Binding the face considered here poses a mixed chemical problem. Strands and loops present aromatic and nonpolar surface beside lysines, a glutamate and exposed backbone, so a binder must cover the greasy patches without leaving charged and polar groups unpartnered. The target was the type IX secretion system (T9SS) type A sorting domain-containing protein from Chryseobacterium scophthalmum, and the binder was a nanobody, a single antibody domain. Every verdict on binding below rests on a computed prediction of the interface, as do the structures; nothing was measured.

Target sequence: MILYNNPNNGNFSLKGNILEKETCTIKLYDMTGKFIHSQTLEKNKSQNIYLKEKLIRGTYMVQVNDSKNNNLANIKMIVKN

Starting nanobody sequence: QVQLVESGGGLVQPGGSLRLSCAASGSSFRLAEAGWYRQAPGEQRESVASMSYDGRAKYADSVKGRFTISRDNAKNTVALQMNSLKPEDTAVYYCHAITYANFKEHHYWGQGTQVTVSS

The predicted pose of the binder on its target:
């Protein structure tokens, strides 16, 4: 599973075969573990994430879970503004 | 420390409407999932409606088409619009919310607000 662009400005995309086959959920956390954002990724749809708020520069964790809330991936994301 | 405060309960005639509101207090946190449960005397607490962070709602069958859940993530509020109220809707309504801290799920409950639908 790939997150791009990385680094980014808080707007990013996900690509992976499982994202085309089932609905997944992302959870975005900052480096302290604070919850920032959650979003449902419907299968066969654009996997683009556009946050309404601007993130401060730093490292973030993107957690991807399947429809049963099983963890599929944990991706470090770097925000540069 | 998350605190949930419900408002908007009261006494209403059958067929009437009420709007419940739940406000979360506390700095530096966000509600992931939020919703409403209810409990009548002698009954088990049951889920009424819930909404995900990105706005996906679920409803109990007994309230579909009559109740509408909404949320405002910027204000950390959740509301329940209750239309076409019936005596069977009489209960204490509890706000329920989930937050994540240190990558762990935490559940919070309000103190409840009474809704009474008079016969």
């Amino acid at each position: 599973m790939i997150l791009y662009n990385n680094p980014n400005n808080g707007n990013f995309s996900l690509k992976g075969n499982i994202l085309e086959k089932e609905t997944c959920t992302i959870k975005l956390y900052d480096m302290t573990g604070k919850f920032i954002h959650s979003q449902t990724l419907e299968k066969n749809k654009s996997q683009n994430i556009y946050l309404k708020e601007k993130l401060i520069r730093g490292t973030y964790m993107v957690q991807v879970n399947d429809s049963k809330n099983n963890n599929l991936a944990n991706i470090k994301m770097i925000v540069k503004n | 420390q998350v605190q949930l405060v419900e408002s908007g309960g009261g006494l209403v005639q059958p067929g009437g409407s009420l709007r419940l509101s739940c406000a979360a207090s506390g700095s530096s946190f966000r509600l992931a999932e939020a919703g409403w449960y209810r409990q009548a005397p002698g009954e088990q607490r049951e889920s009424v409606a819930s909404m995900s962070y990105d706005g996906r709602a679920k409803y109990a069958d007994s309230v579909k088409g009559r109740f509408t859940i909404s949320r405002d993530n910027a204000k950390n509020t959740v509301a329940l619009q209750m239309n076409s109220l019936k005596p069977e809707d009489t209960a204490v309504y509890y706000c329920h919310a989930i937050t994540y801290a240190n990558f762990k799920e935490h559940h919070y409950w309000g103190q409840g607000t009474q809704v009474t639908v008079s016969s």

Residues are numbered sequentially along each chain. In the starting model, binder Arg30 (CDR1) lay against target Phe35 and Ile36, hydrogen-bonded to the backbone of Ile36 and paired with Glu53, while Ala32 sat on Phe35. From CDR2, Tyr53 covered Phe35, His37 and Ser38, Asp54 met Gln39 and Thr40, and Arg56 reached Thr40 and Glu42. From CDR3, Tyr100 touched Lys27, Tyr29 and Phe35, Asn102 paired backbone to backbone with Gly33, and Phe103 lay on Tyr29, Gly33 and Met61. Each trial below altered the current lead, which at first was this starting design.

Trial 1 made the changes Ala32Leu/Tyr100Leu. Ala32 rested on target Phe35; Tyr100 hydrogen-bonded to Lys27 and packed on Lys27, Tyr29 and Phe35. For the Ala32Leu/Tyr100Leu variant, the predicted strength of binding shrank. The model gave no trustworthy placement for either leucine. Leucine at 100 lacks tyrosine's ring and hydroxyl, a plausible cost, but the two changes were not separated.

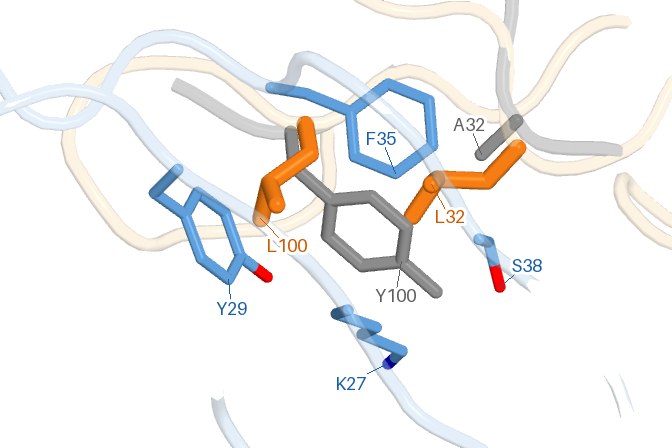
Ala32Leu/Tyr100Leu laid onto the earlier design's pose, near target Lys27, Tyr29 and Phe35; old side chains are gray, new ones orange and target residues blue. The close-ups each come from a single predicted structure, whose polar contacts are dashed; some don't hold up in repeat predictions, and the text doesn't count them.

Trial 2 made a single CDR2 change, Asp54Gly. Asp54 packed on target Gln39 and hydrogen-bonded to the backbone of Thr40. Variant Asp54Gly, scored against the target: a predicted loss in affinity. No reliable pose emerged, but glycine has no side chain with which to replace those contacts, which probably explains the loss.

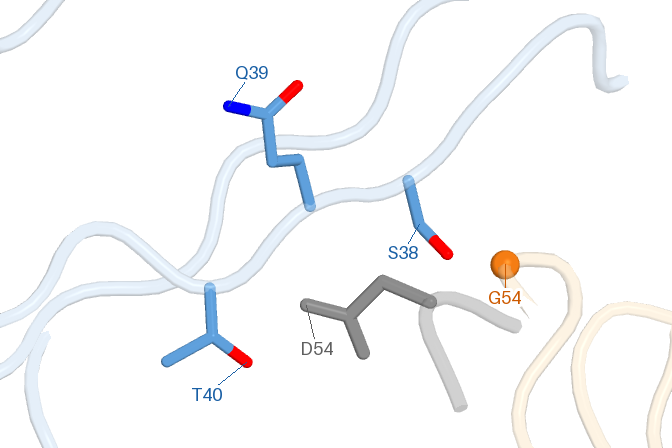
Asp54Gly beside target Ser38, Gln39 and Thr40.

Trial 3 combined Asp54Tyr/Arg56Thr/Phe103Leu. Asp54 held Gln39 and the Thr40 backbone; Arg56 bonded to Thr40 and formed a salt bridge with Glu42; Phe103 packed on Tyr29, Gly33 and Met61. The Asp54Tyr/Arg56Thr/Phe103Leu variant's predicted affinity probably sank below the current lead. The new contacts could not be read with confidence. Two charges and one aromatic ring disappeared together, so the loss cannot be assigned to any one of them.

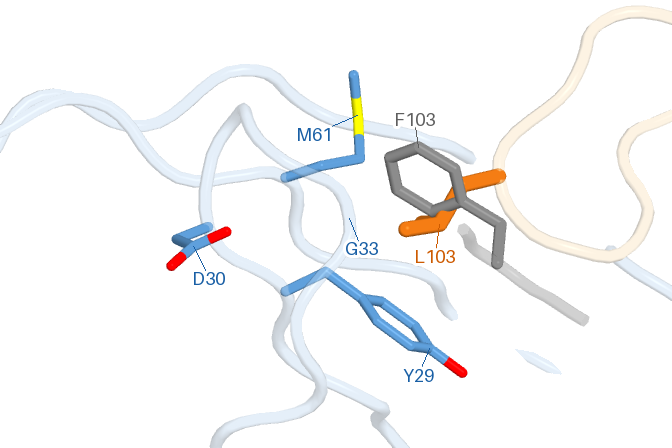
Phe103Leu near target Tyr29, Asp30, Gly33 and Met61.

Trial 4 made the change Arg56Lys alone. Arg56 hydrogen-bonded to Thr40, packed on Thr40 and Glu42, and formed a salt bridge with Glu42. The Arg56Lys variant was predicted to bring no gain and no loss, and the current lead stayed in place. Lys56 kept only its packing on Thr40. The retained positive charge may have been enough here, with the lost contacts contributing little.

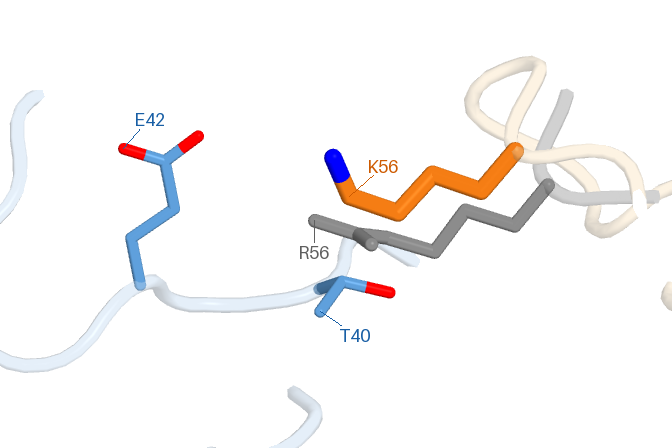
Arg56Lys beside target Thr40 and Glu42.

Trial 5 returned to position 54 with Asp54Gln. The aspartate still packed on Gln39 and bonded to the Thr40 backbone. For binding to the target, Asp54Gln was predicted to be detrimental. The glutamine's contacts were left unresolved. It is polar but longer and uncharged, so the likely inference is that polarity alone does not replace a short, negative side chain.

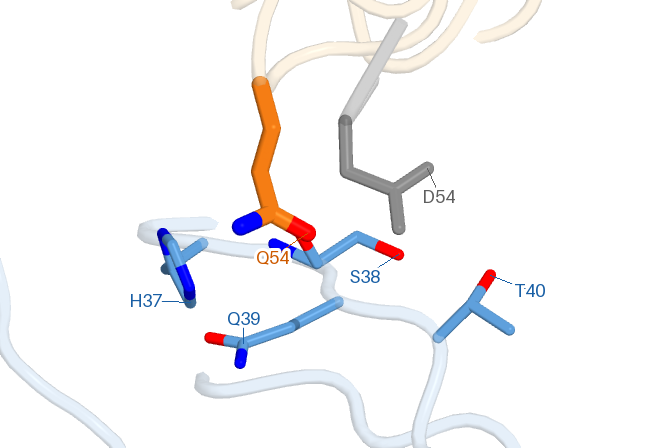
Asp54Gln near target His37, Ser38, Gln39 and Thr40.

Trial 6 changed His107Asn, in CDR3. His107 made no steady contact with the target. His107Asn was worth a look, because it was predicted to improve binding to the target; it became the current lead. Asn107 made no steady contact either. Elsewhere, Tyr100 gained a backbone-to-backbone hydrogen bond with Phe35, while Arg56 lost its packing on Glu42 but kept the salt bridge. An indirect effect on the loop is possible, but the contacts do not establish one.

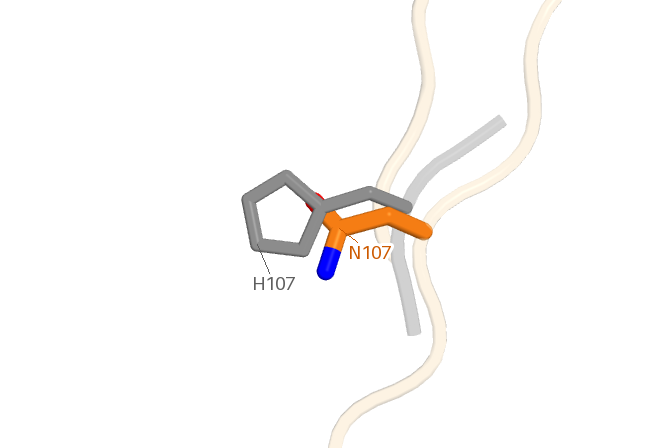
His107Asn, with no target residue close enough to be drawn.

Trial 7, with Asn107 carried forward, made the change Ala32Asn. Ala32 packed on target Phe35. For the Ala32Asn variant, the predicted strength of binding shrank by a large margin. The model did not settle on a dependable position for Asn32. Asparagine is larger and more polar than alanine, and probably suits a place against an aromatic ring less well.

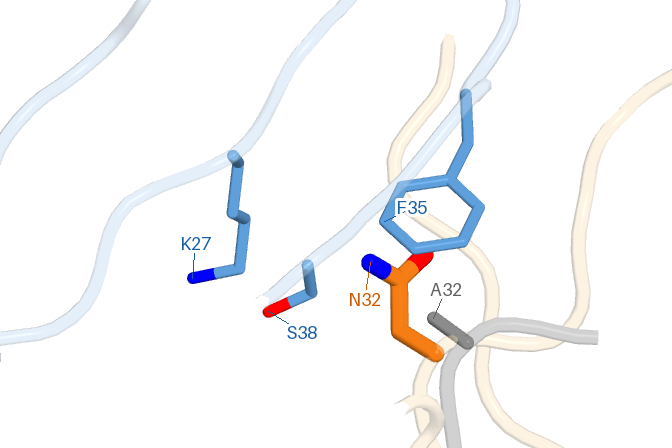
Ala32Asn laid onto the earlier design's pose, near target Lys27, Phe35 and Ser38.

Trial 8 joined Ser28Gly/Phe29Leu/Ile98Thr. The backbone of Ser28 hydrogen-bonded to target Lys34, Phe29 only grazed Lys34, and Ile98 had no steady contact. Variant Ser28Gly/Phe29Leu/Ile98Thr, scored against the target: a predicted gain in affinity. All three changes joined Asn107 in the current lead. Leu29 now packed on Lys34, while Gly28 and Thr98 made no steady contact. The nonpolar contact from Leu29 may have helped, but the changes were never tested apart.

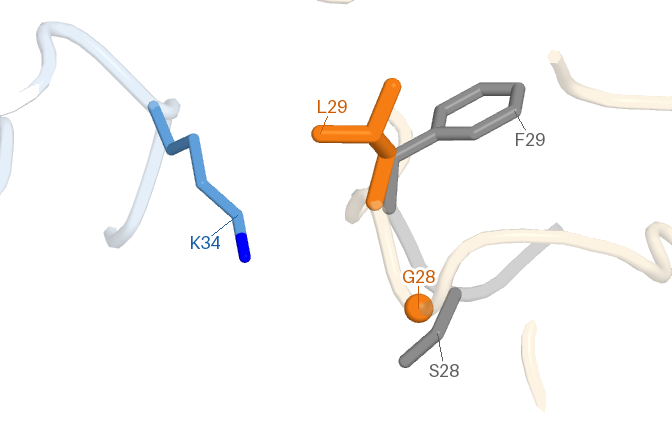
Ser28Gly/Phe29Leu beside target Lys34.

Trial 9 paired Tyr53Thr/Asp54Tyr. Tyr53 covered Phe35, His37 and Ser38 and bonded to the backbone of Ile36; Asp54 packed on Gln39 and now bonded to both the backbone and side chain of Thr40. The Tyr53Thr/Asp54Tyr variant's predicted affinity probably sank far below the current lead. Neither new residue had a dependable pose. The pair removed an aromatic ring from 53 and a negative charge from 54, either of which could have mattered.

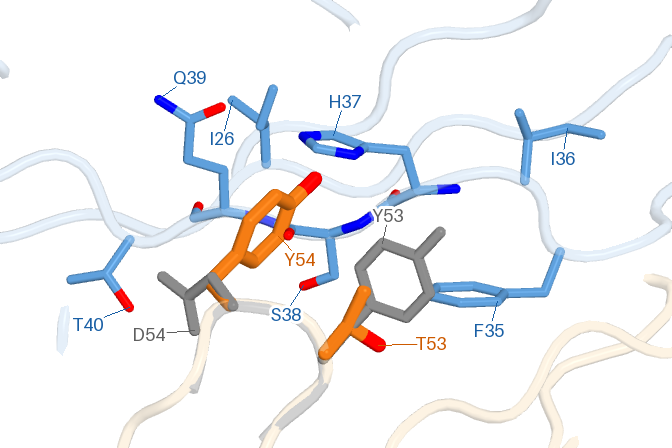
Tyr53Thr/Asp54Tyr laid onto the earlier design's pose, near target Phe35, Ile36, Gln39 and Thr40.

Trial 10 combined Arg56His/Tyr100Gln/Asn102Tyr. Arg56 packed on Thr40 and paired with Glu42, Tyr100 lay on Lys27, Tyr29 and Phe35, and the backbone of Asn102 bonded to those of Thr32 and Gly33. The Arg56His/Tyr100Gln/Asn102Tyr variant was dropped, being predicted to bind the target worse. His56 bonded to Thr40 without the salt bridge, and Gln100 packed only on Tyr29. The backbone bonds at 100 and 102 survived, but Phe103 lost its packing on Tyr29 and Met61. Reduced aromatic contact is a likely contributor.

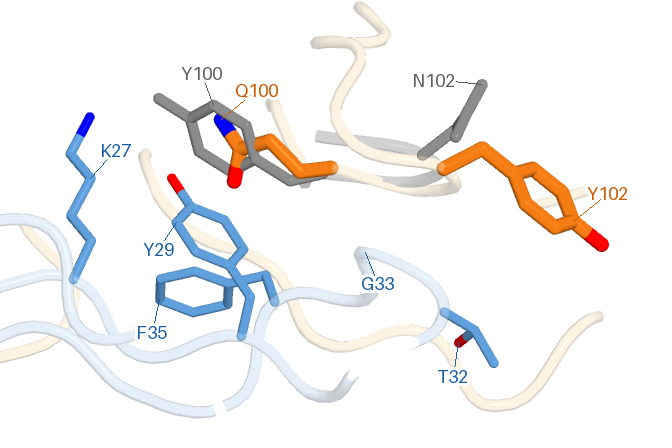
Tyr100Gln/Asn102Tyr near target Lys27, Tyr29, Thr32, Gly33 and Phe35.

Trial 11 made the changes Ala32Trp/Arg56Tyr. Ala32 packed on Phe35, and Arg56 packed on Thr40 and formed a salt bridge with Glu42. For binding to the target, Ala32Trp/Arg56Tyr was predicted to be strongly detrimental. The replacement contacts remained uncertain. Tryptophan is far bulkier than alanine and may not have fitted, though the loss of arginine's charge at 56 came with it.

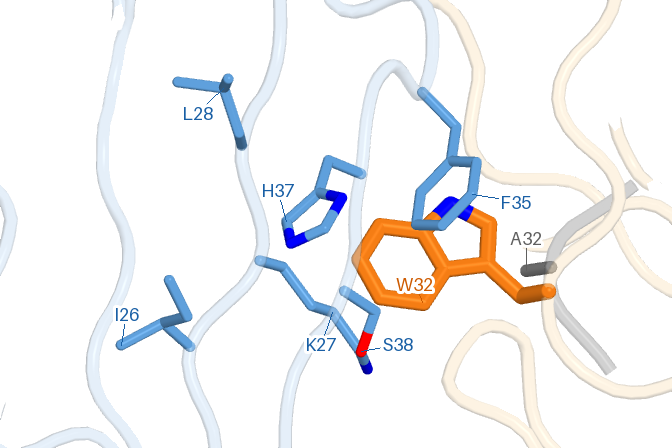
Ala32Trp laid onto the earlier design's pose, near target Lys27, Phe35 and His37.

Trial 12 tested Tyr53Arg/Asp54Tyr. Tyr53 again covered Phe35, His37 and Ser38 and bonded to the Ile36 backbone, beside Asp54 on Gln39 and Thr40. Tyr53Arg/Asp54Tyr was worth a look, because it was predicted to impair binding to the target severely. No new contact could be assigned. Arginine brings charge but no aromatic ring, a probable disadvantage beside Phe35, although the change at 54 confounds the reading.

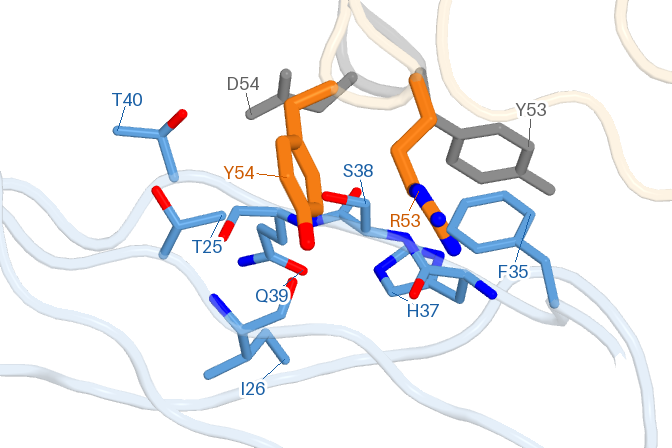
Tyr53Arg/Asp54Tyr laid onto the earlier design's pose, near target Phe35, His37, Gln39 and Thr40.

Trial 13 combined Ala32Leu/Thr99Ile/Tyr100Val. Ala32 sat on Phe35 and Thr99 brushed it; Tyr100 packed on Lys27, Tyr29 and Phe35 and shared a backbone bond with Phe35. For the Ala32Leu/Thr99Ile/Tyr100Val variant, the predicted strength of binding shrank greatly. The model supplied no firm contacts for the three replacements. Valine offers neither a ring nor a polar group at 100, which may have contributed to the joint loss.

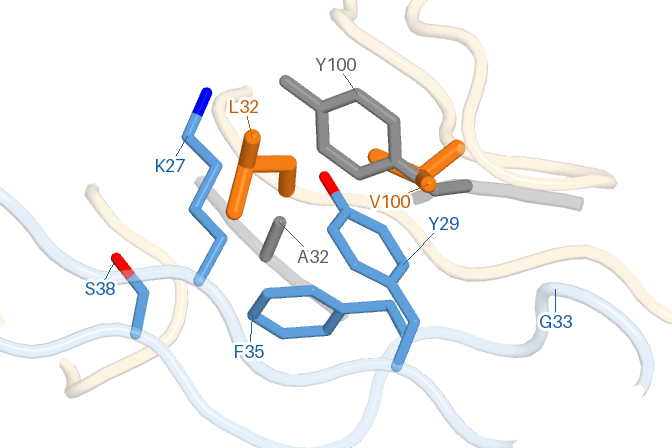
Ala32Leu/Tyr100Val near target Lys27, Tyr29, Gly33 and Phe35.

Trial 14 moved to CDR1 with Leu29Tyr/Arg30Leu. Leu29 packed on Lys34; Arg30 packed on Phe35 and Ile36, bonded to the Ile36 backbone and formed a salt bridge with Glu53. Variant Leu29Tyr/Arg30Leu, scored against the target: a large predicted loss in affinity. The new side chains could not be placed reliably. Leucine cannot pair with Glu53, so the missing charge at 30 is a likely factor, though not an isolated one.

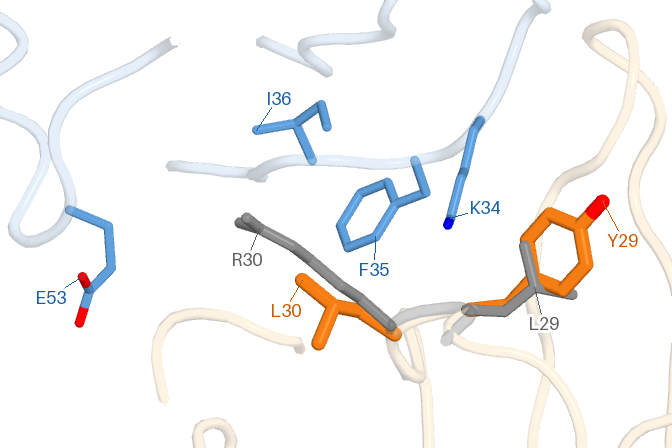
Leu29Tyr/Arg30Leu near target Lys34, Phe35, Ile36 and Glu53.

Trial 15 made the changes Ala32Gly/Asn102Leu. Ala32 supplied a small nonpolar contact to Phe35, and Asn102 bonded through its backbone to Thr32 and Gly33. The Ala32Gly/Asn102Leu variant's predicted affinity probably sank far below the current lead. Its interface was not defined well enough to read. Glycine lacks alanine's methyl group, but the simultaneous change at 102 leaves the cause open.

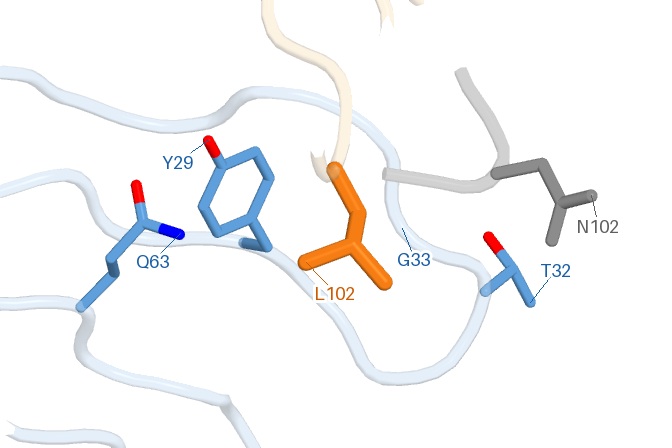
Asn102Leu laid onto the earlier design's pose, near target Tyr29, Thr32, Gly33 and Gln63.

Trial 16 joined Leu29Ile/Leu31Tyr/Asp54Glu. Leu29 packed on Lys34, Leu31 made marginal contact with Phe35, and Asp54 held Gln39 and Thr40. The Leu29Ile/Leu31Tyr/Asp54Glu variant was dropped, being predicted to bind the target far worse. Its new contacts were unresolved. Glutamate keeps the negative charge but is longer than aspartate, so length may matter at 54; the other two changes prevent a firm conclusion.

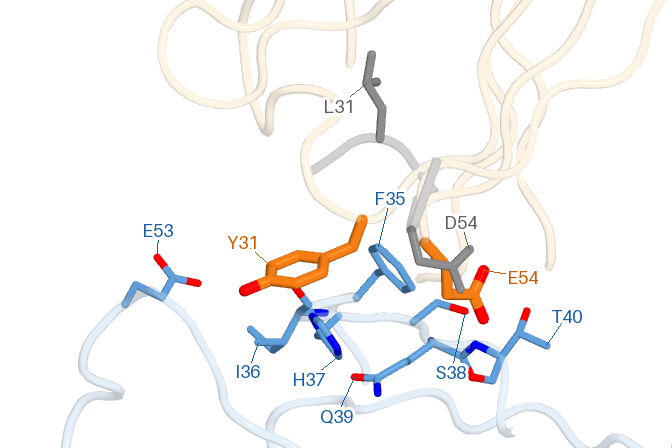
Leu31Tyr/Asp54Glu laid onto the earlier design's pose, near target Phe35, Gln39, Thr40 and Glu53.

Trial 17 made only the change Tyr53Phe. Tyr53 packed on Phe35, His37 and Ser38 and hydrogen-bonded to the backbone of Ile36. For binding to the target, Tyr53Phe was predicted to be strongly detrimental. Phe53 had no confident placement. Since phenylalanine keeps the ring and lacks only the hydroxyl, the lost polar group is the likely reason.

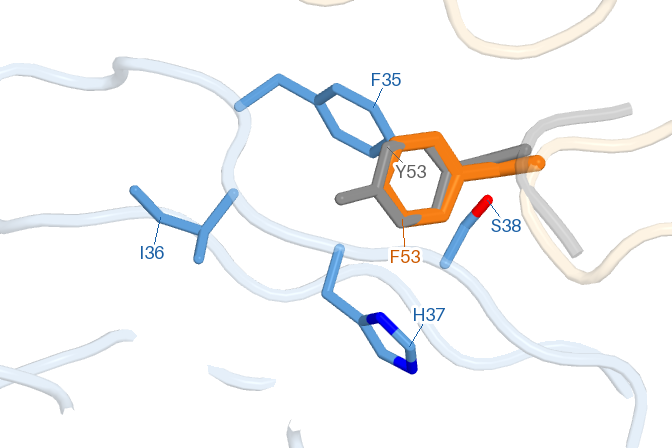
Tyr53Phe near target Phe35, Ile36, His37 and Ser38.

Trial 18 combined Tyr100Asp/Ala101Leu. Tyr100 packed on Lys27, Tyr29 and Phe35 and shared a backbone bond with Phe35; Ala101 only skimmed Gly33 and Lys34. Tyr100Asp/Ala101Leu was worth a look, because it was predicted to improve binding to the target, and both changes entered the lead. Asp100 formed a salt bridge with Lys27, bonded to Tyr29, and kept packing on Tyr29 and Phe35 as well as the backbone bond. Leu101 stayed marginal. Tyr53 lost its bond to Ile36 and Arg56 its salt bridge with Glu42. The new charge pairing with Lys27 probably outweighed these losses, though Leu101's share is unknown.

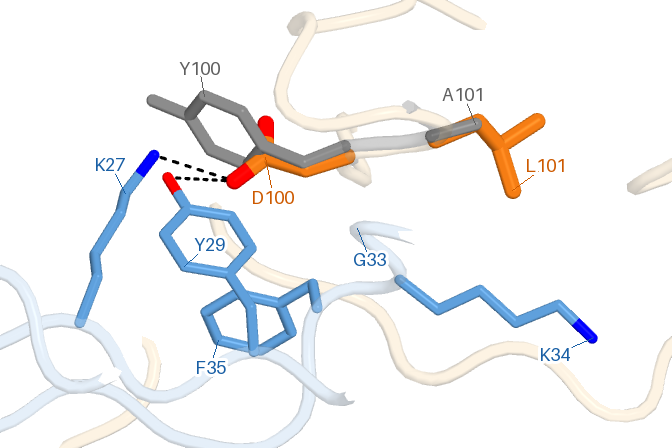
Tyr100Asp/Ala101Leu near target Lys27, Tyr29, Gly33, Lys34 and Phe35.

The overall best was therefore the trial 18 design, carrying Ser28Gly, Phe29Leu, Ile98Thr, Tyr100Asp, Ala101Leu and His107Asn. It was predicted to bind far better than the starting design, with moderate confidence in its modelled interface.

Final nanobody sequence: QVQLVESGGGLVQPGGSLRLSCAASGSGLRLAEAGWYRQAPGEQRESVASMSYDGRAKYADSVKGRFTISRDNAKNTVALQMNSLKPEDTAVYYCHATTDLNFKEHNYWGQGTQVTVSS

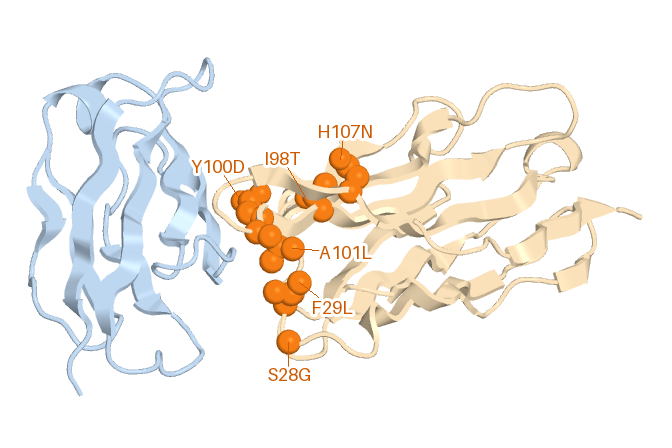
The whole final complex, with the target pale blue, the binder pale orange and the side chains that differ from the start shown as orange spheres.

Taken together, the predictions favored a binder that covers target Phe35 while answering the charges and backbone around it. Tyrosine at 53 was the clearest aromatic requirement: even phenylalanine was predicted to be much worse, although the hydroxyl's bond to Ile36 was absent from the final model. Position 54 favored aspartate, facing Gln39 and Thr40; glycine and glutamine each failed alone in the predictions, and the evidence against tyrosine and glutamate came only from combinations. Position 32 favored small, nonpolar alanine against Phe35. Asparagine was unfavorable by itself, while glycine, leucine and tryptophan were tested only alongside other changes.

At position 100, aspartate facing Lys27 and Tyr29 was favored over tyrosine, within a paired change; leucine, valine and glutamine appeared only in weaker combinations. Arg30 is worth keeping for Glu53, Phe35 and Ile36, and leucine at 29 for Lys34, though neither was isolated. Position 56 tolerated lysine, so an exact arginine seems unnecessary. Asn102 and Phe103 supported the contacts around Gly33, with Phe103 also reaching Tyr29 and Met61, and their replacements fared poorly only in company. The predictions advise against bulk or polarity at 32, loss of the tyrosine hydroxyl at 53, and loss of the short acidic side chain at 54. The benefit of Asn107, which touched nothing on the target, remains unexplained.